# Minibinder interface with thioredoxin-dependent peroxiredoxin

The target is thioredoxin-dependent peroxiredoxin.

Target sequence: MTETTDTAPTRLSPGDPAPEFTLPDADGNPVALADRRGRRVIVYCYPAALTPGCTTQAVDFTAAAGDLAEAGLDIIGISPDPPAKLMTFREKEGLDITLVSDEDKSVLAAYGAFGPKKLYGKEVVGVIRSTFVIDADGRVEKAAYNVKATGHVAKLRRDLGLD

Starting binder: SLERFLRRAANMSDEEAEKMIREAYRNPKEFGLEGLLYQLDVDREAWVQLIKDLVEDVRKRQQ

Modelled complex:
Amino acid sequence: MTETTDTAPTRLSPGDPAPEFTLPDADGNPVALADRRGRRVIVYCYPAALTPGCTTQAVDFTAAAGDLAEAGLDIIGISPDPPAKLMTFREKEGLDITLVSDEDKSVLAAYGAFGPKKLYGKEVVGVIRSTFVIDADGRVEKAAYNVKATGHVAKLRRDLGLD
Amino acid sequence: SLERFLRRAANMSDEEAEKMIREAYRNPKEFGLEGLLYQLDVDREAWVQLIKDLVEDVRKRQQ
């Protein structure tokens, strides 16, 4: 019998080591956070490819990707969608950012981006829209939970002094 | 529509209802749910849990 432990989502704070991951991208190729050392990384967590808010957010990151890259910031988007759905998402929306698949939600949970939320007056457990900036040494620089999809990238750019 | 779907599911066993709910997630247009699925911005299991809870609400109203 497996012992059940009380596990509350552990939210990340600036200064924490960012949870490591190696996850498949839309093409099935492994993407490792550790391979980004020496550069800053925006890791954003979103519930589901091809939904309107998630689409707006991914399109906005794509439009900003050149400016963010010039500022030394890579972008990795994490969702529980399988790689084939991420491929459809990328192609349909013309996305030019790295999208990775966390089907078992273990990485989403490690980032504190998976937990209780309310929909139509019901409590469900699901992905919490979150954004993290991870510094060149792999430590959390910024952690934002329950972010709005609309306007998020513009706000992030302002917060980072890049507007 | 969502209401018609929920009433249909409410008249099934729990196992049959869940099976249809998961099929509706995969083929929302065939069940008249395309707008709901895409407007909620939720992951699959959260969506399934929500619909199951709404089906139970309908079952209670039909009693």

All structures and binding effects described here are computed predictions, not measurements.

## Helix 2

Round 1 makes K19R in helix 2 of the binder, where K19 has no lasting contact with the target. With this mutation, the binder is predicted to grip about as well as before. R19 makes no lasting contact either, and keeping a positive charge away from the interface probably changes little. The starting binder remains the current lead.

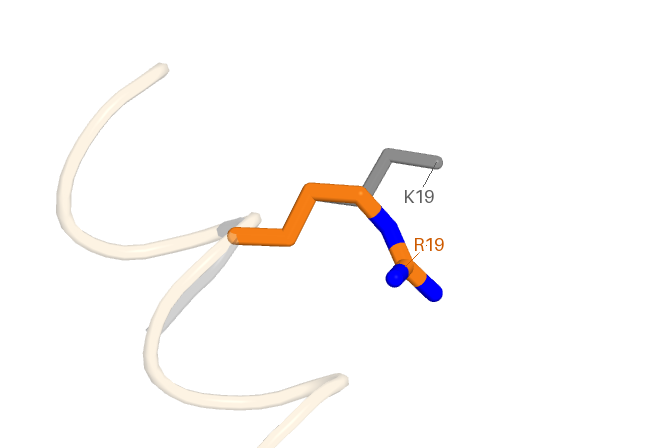
K19R, with the old binder laid onto the new pose, the old side chain gray and the new one orange; target residues, blue in close-ups, are too distant to draw here. The close-ups each come from a single predicted structure, whose polar contacts are dashed; the text goes by what most predictions agree on, which may be fewer bonds.

## The loop between helices 3 and 4, and its flanks

Round 2 makes D41I+D43P in the binder's loop. D41 rests against target T51, hydrogen-bonds to it and to the backbone of target G53, and forms a salt bridge with target R129. D43 lies against target V127 and hydrogen-bonds to its backbone. The variant is expected to fall far short of the current lead in binding, and it cannot be placed reliably on the target. Neither new side chain can make those polar bonds, and proline also constrains the backbone, so either mutation could be responsible.

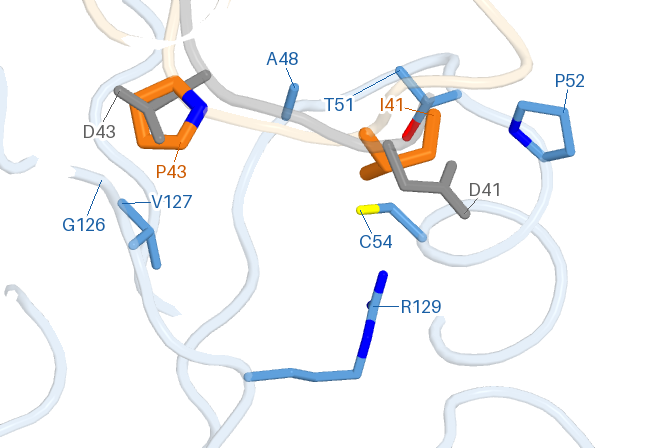
D41I+D43P laid onto the earlier design's pose, near target T51, V127 and R129.

Round 3 tries D41Y+L50I, replacing the aspartate that engages target T51, G53 and R129 and a helix 4 leucine that sits against target L119 and K122. The modelled variant associates far less readily than the current lead. Its position on the target is uncertain. A large neutral ring plausibly suits the aspartate's polar site poorly, though the different branching of isoleucine may also matter.

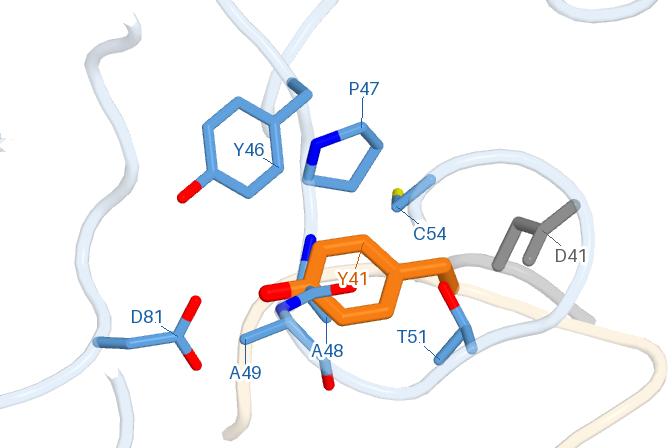
D41Y laid onto the earlier design's pose, among target residues including P47, A48 and T51.

Round 4 makes A46L+L50M in helix 4, where A46 touches target V124 and L50 touches target L119 and K122. This binder is predicted to stick far worse than the current lead, and no dependable arrangement of the complex emerges. Both positions stay nonpolar, which suggests a problem of size or shape at one or both.

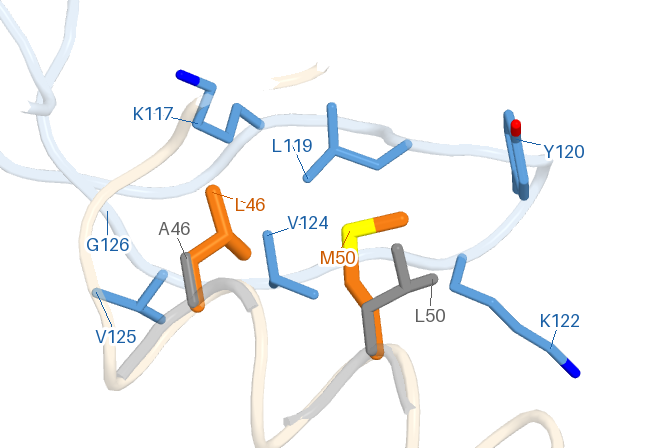
A46L+L50M laid onto the earlier design's pose, beside target L119, K122 and V124.

Round 5 makes D41V alone, changing the loop residue that bonds to target T51, G53 and R129. The variant loses a great deal of predicted affinity and has no clear binding position. This time the loss belongs to position 41. Valine is close to aspartate in size, so the missing charge and hydrogen-bond acceptors are the likely cause.

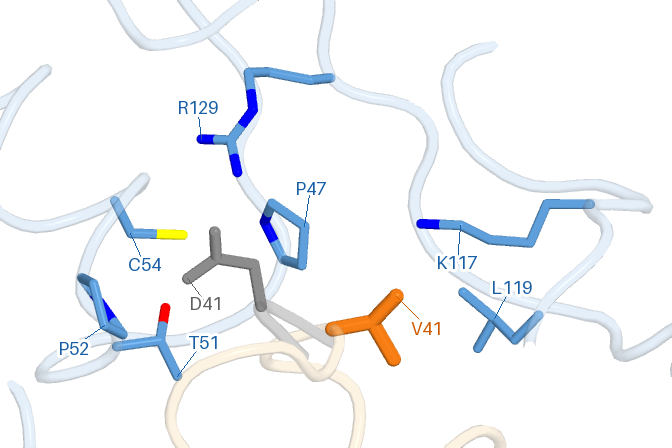
D41V laid onto the earlier design's pose, near target T51, P52 and R129.

Round 6 tries Y38D+D43F. In helix 3, Y38 leans on target P52, while D43 in the loop contacts target V127 and bonds to its backbone. With these mutations, the binder is computed to grip worse than the current lead. The complex is too uncertain to show new contacts. Phenylalanine cannot supply the aspartate's hydrogen bond, but this round does not separate that effect from the loss of the tyrosine.

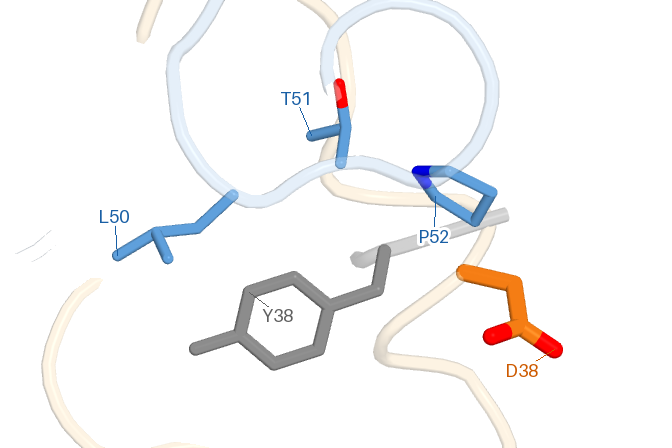
Y38D laid onto the earlier design's pose, beside target L50, T51 and P52.

Round 7 makes Q39M+D43L. Binder Q39, in helix 3, has no regular partner on the target, whereas D43 bonds to the backbone of target V127. Binding is expected to fall well below that of the current lead, and the variant finds no convincing place on the target. Losing the D43 hydrogen bond is the simpler explanation, although methionine may contribute.

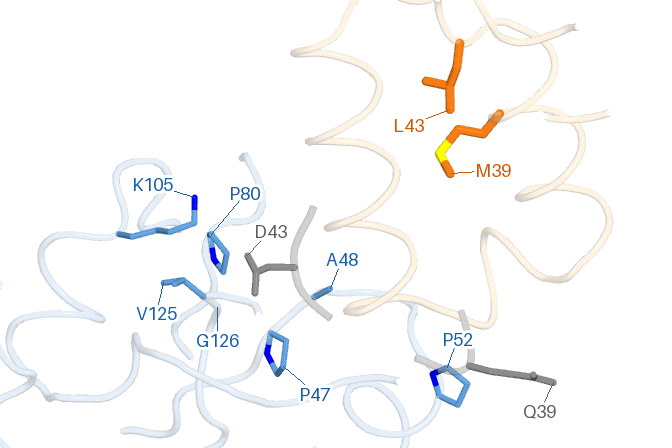
Q39M+D43L laid onto the earlier design's pose, near target P47, P52, V125 and G126.

Round 8 tries D41H, again at the aspartate facing target T51, G53 and R129. The variant is predicted to associate far less readily than the current lead, with no reliable bound structure. Histidine can form hydrogen bonds, but it is larger and lacks the negative charge. Together with the valine result, this suggests that the site calls for a compact carboxylate.

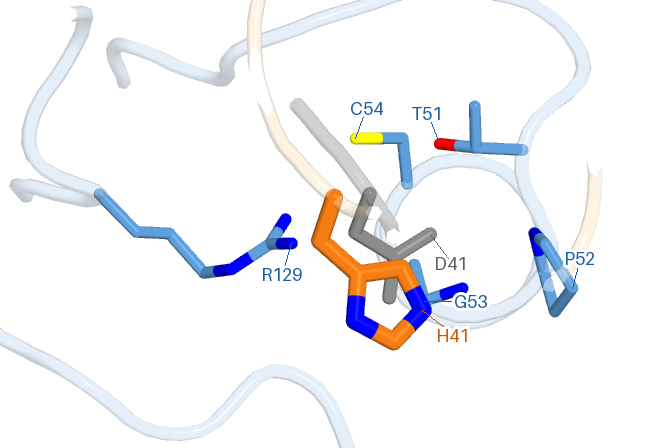
D41H laid onto the earlier design's pose, near target T51, G53 and R129.

## Helix 4 and the residues leading into it

Round 9 makes D53M in helix 4, where D53 lies against target K122. The binder bearing it is predicted to stick far better than the current lead. M53 lies against the same lysine, so a change of partners does not explain the gain. Methionine may cover the lysine's hydrocarbon stem better, while binder D57 is already available to pair with its charged tip. D53M is carried forward in the new lead.

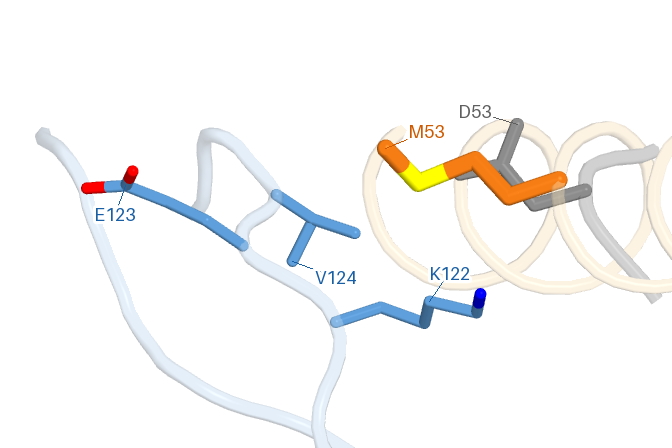
D53M beside target K122, E123 and V124.

Round 10 tries D41A+D43L. In the current lead, D41 touches target P52 and hydrogen-bonds to target T51 and the G53 backbone. D43 touches target P47 and V127 and bonds to the latter's backbone. Predicted affinity drops sharply, and the binder's placement becomes uncertain. The improvement in helix 4 apparently cannot make up for losing both loop carboxylates.

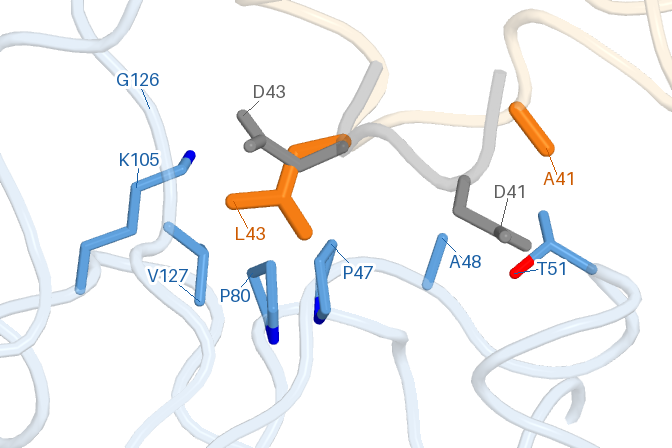
D41A+D43L laid onto the earlier design's pose, near target P47, T51 and V127.

Round 11 makes D41N+D43L, replacing the same two aspartates that bond to target T51, G53 and V127. With this pair, the modelled grip is far weaker than the current lead's, and no trustworthy complex results. Asparagine keeps roughly the shape of aspartate without its charge. Because D43L comes with it, the round cannot show whether asparagine alone would be tolerated.

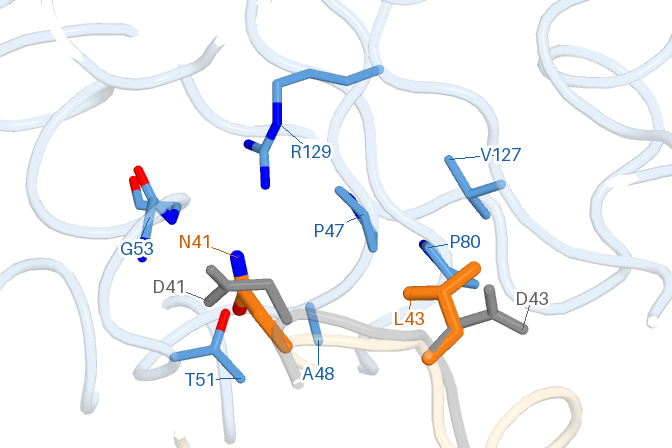
D41N+D43L laid onto the earlier design's pose, near target T51, G53, V127 and R129.

Round 12 tries L50Y at the helix 4 leucine that meets target L119 and K122. The variant is expected to roughly equal the current lead in binding. Y50 keeps both contacts and also reaches target Y120. There seems to be room for a ring to do the leucine's nonpolar job, but the added contact brings no clear benefit, and the lead keeps L50.

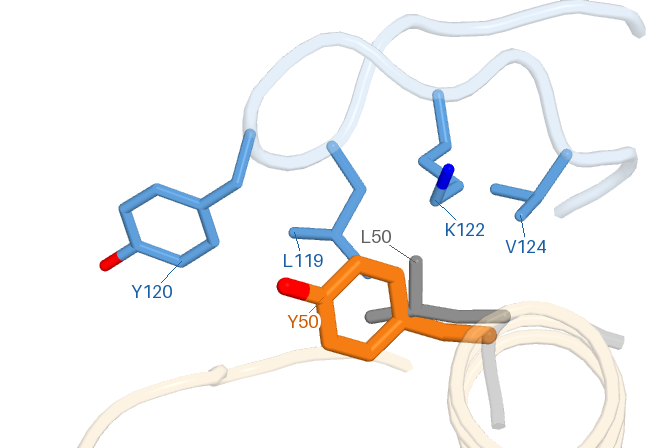
L50Y beside target L119, Y120, K122 and V124.

Round 13 makes Q39S+L50K. In the current lead, Q39 only grazes target P52, and L50 rests on target L119 and K122. The variant is computed to associate far less readily, and its contacts cannot be assigned with confidence. Lysine would bring a positive charge to a largely nonpolar contact beside target K122, a plausible mismatch, though Q39S may share the blame.

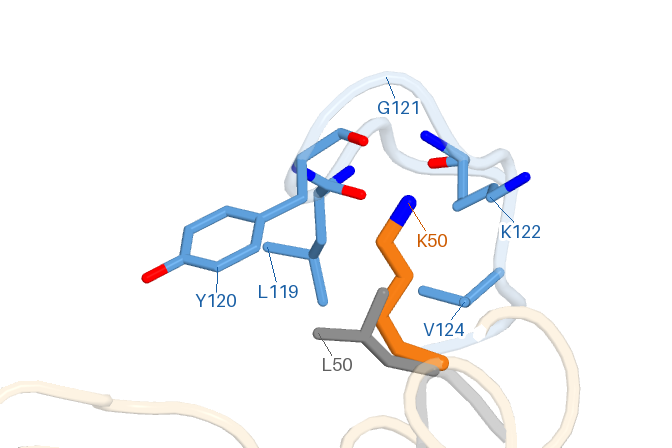
L50K laid onto the earlier design's pose, beside target L119, Y120 and K122.

Round 14 tries A46F, where the lead's alanine lightly brushes target V124, V125 and G126. This binder is predicted to stick far worse than the current lead. F46 presses against those residues and against target K117 and L119. Elsewhere, binder L40 loses target Y120, and binder D43 loses both its packing and its hydrogen bond with target V127. The ring probably wedges the surfaces apart, gaining local contact at its neighbours' expense. Crowding would also fit the A46L+L50M result.

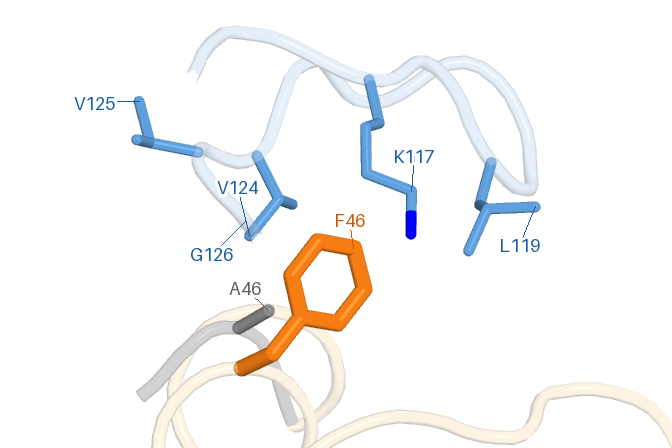
A46F among target K117, L119, V124, V125 and G126.

## The helical contacts around the loop

Round 15 makes Y25F+R26E in helix 2. Y25 has only a glancing contact with target K85, and R26 has no persistent partner. The variant gains predicted affinity over the current lead. F25 settles against target A48, and E26 forms a salt bridge with target K85. A nonpolar ring suits the alanine and a negative charge suits the lysine, so either or both may help. Both mutations join D53M in the lead.

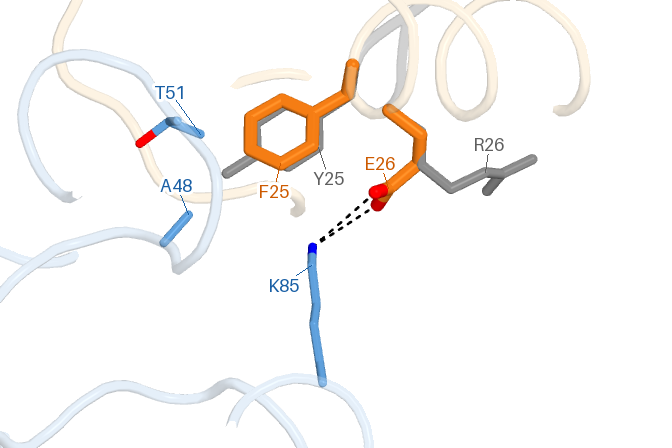
Y25F+R26E, with the old binder laid onto the new pose, near target A48, T51 and K85.

Round 16 tries E26D+L54S. E26 pairs with target K85, and L54 in helix 4 nestles against target Y120 and K122. With these mutations, the binder is predicted to grip worse than the current lead. D26 has no lasting contact, S54 only skims target K122, and binder L2 in helix 1 loses touch with target Y120. Aspartate may be too short for the salt bridge, and serine too small and polar to support the nonpolar cluster. Neither is kept.

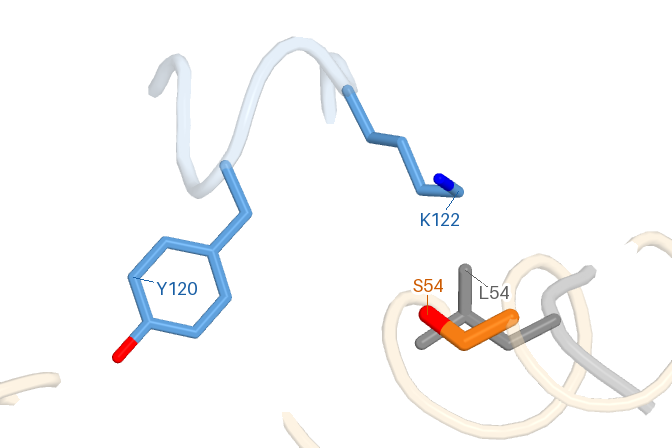
L54S beside target Y120 and K122.

Round 17 makes Y38D+I51A. In the current lead, Y38 lies against target P52 and G53 and hydrogen-bonds to target T150, while I51 in helix 4 makes no regular target contact. The variant is expected to surpass the current lead in binding. D38 stays against P52 and trades the T150 bond for one to the G53 backbone. A51 remains out of contact, and binder L50 now also reaches target Y120. A short carboxylate may suit the glycine's backbone NH, and I51A may let helix 4 shift, but their shares are unknown. Both are carried forward. Y38D was also in the weaker variant of round 6, which suggests that D43F or the different background accounts for that loss.

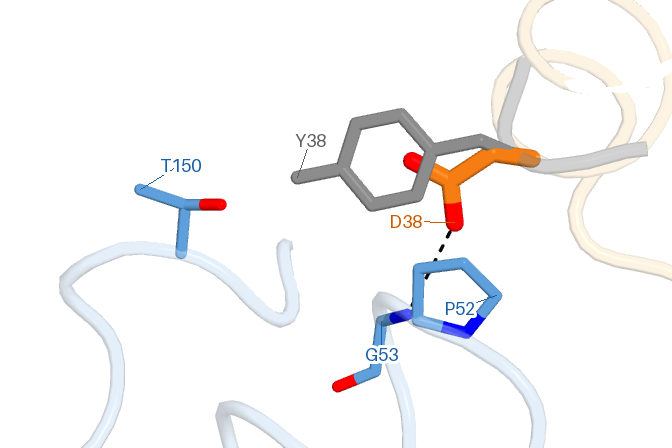
Y38D near target P52, G53 and T150.

## The whole interface

The best design overall carries Y25F+R26E+Y38D+I51A+D53M. It is predicted to bind far better than the starting binder, and its interface is modelled with confidence.

Final binder: SLERFLRRAANMSDEEAEKMIREAFENPKEFGLEGLLDQLDVDREAWVQLAKMLVEDVRKRQQ

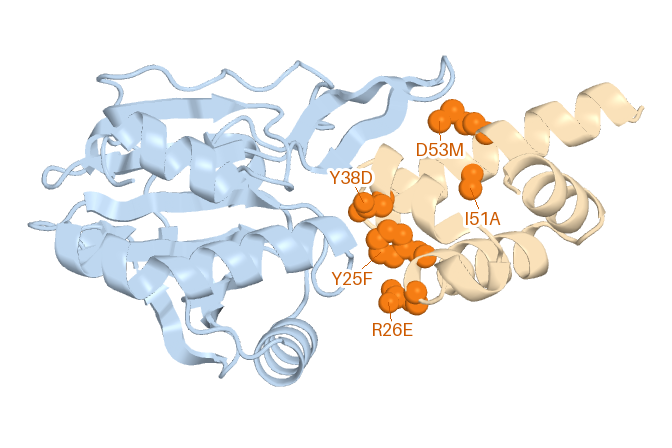
The final complex, with the target pale blue, the binder pale orange and the side chains that differ from the start shown as orange spheres.

## What the target wants from a binder

The predictions favor aspartates at binder positions 41 and 43. In the final model, D41 pairs with target R129 and bonds through its own backbone to target K117, although its partners vary between leads. D43 holds the backbone of target V127. The evidence is firmest for position 41, since 43 is only ever changed alongside another residue. On either side of the loop, binder D38 and Q49 add hydrogen bonds to the target backbone at G53 and V125.

Around target L119, Y120 and the stem of K122, the predictions favor nonpolar side chains. These are the binder's leucines at 2, 36, 40, 50 and 54, and methionine at 53, the only gain traced to a single mutation. Tyrosine is tolerated at 50. The best model also sets binder F25 against target A48 and T51, and pairs the acidic E26 and D57 with target K85 and K122, respectively.

The predictions argue against replacing D41 or putting a bulky residue at binder position 46. On the less direct evidence of paired mutations, they also disfavor a nonpolar residue at 43, a positive charge at 50, and shorter side chains at 26 and 54.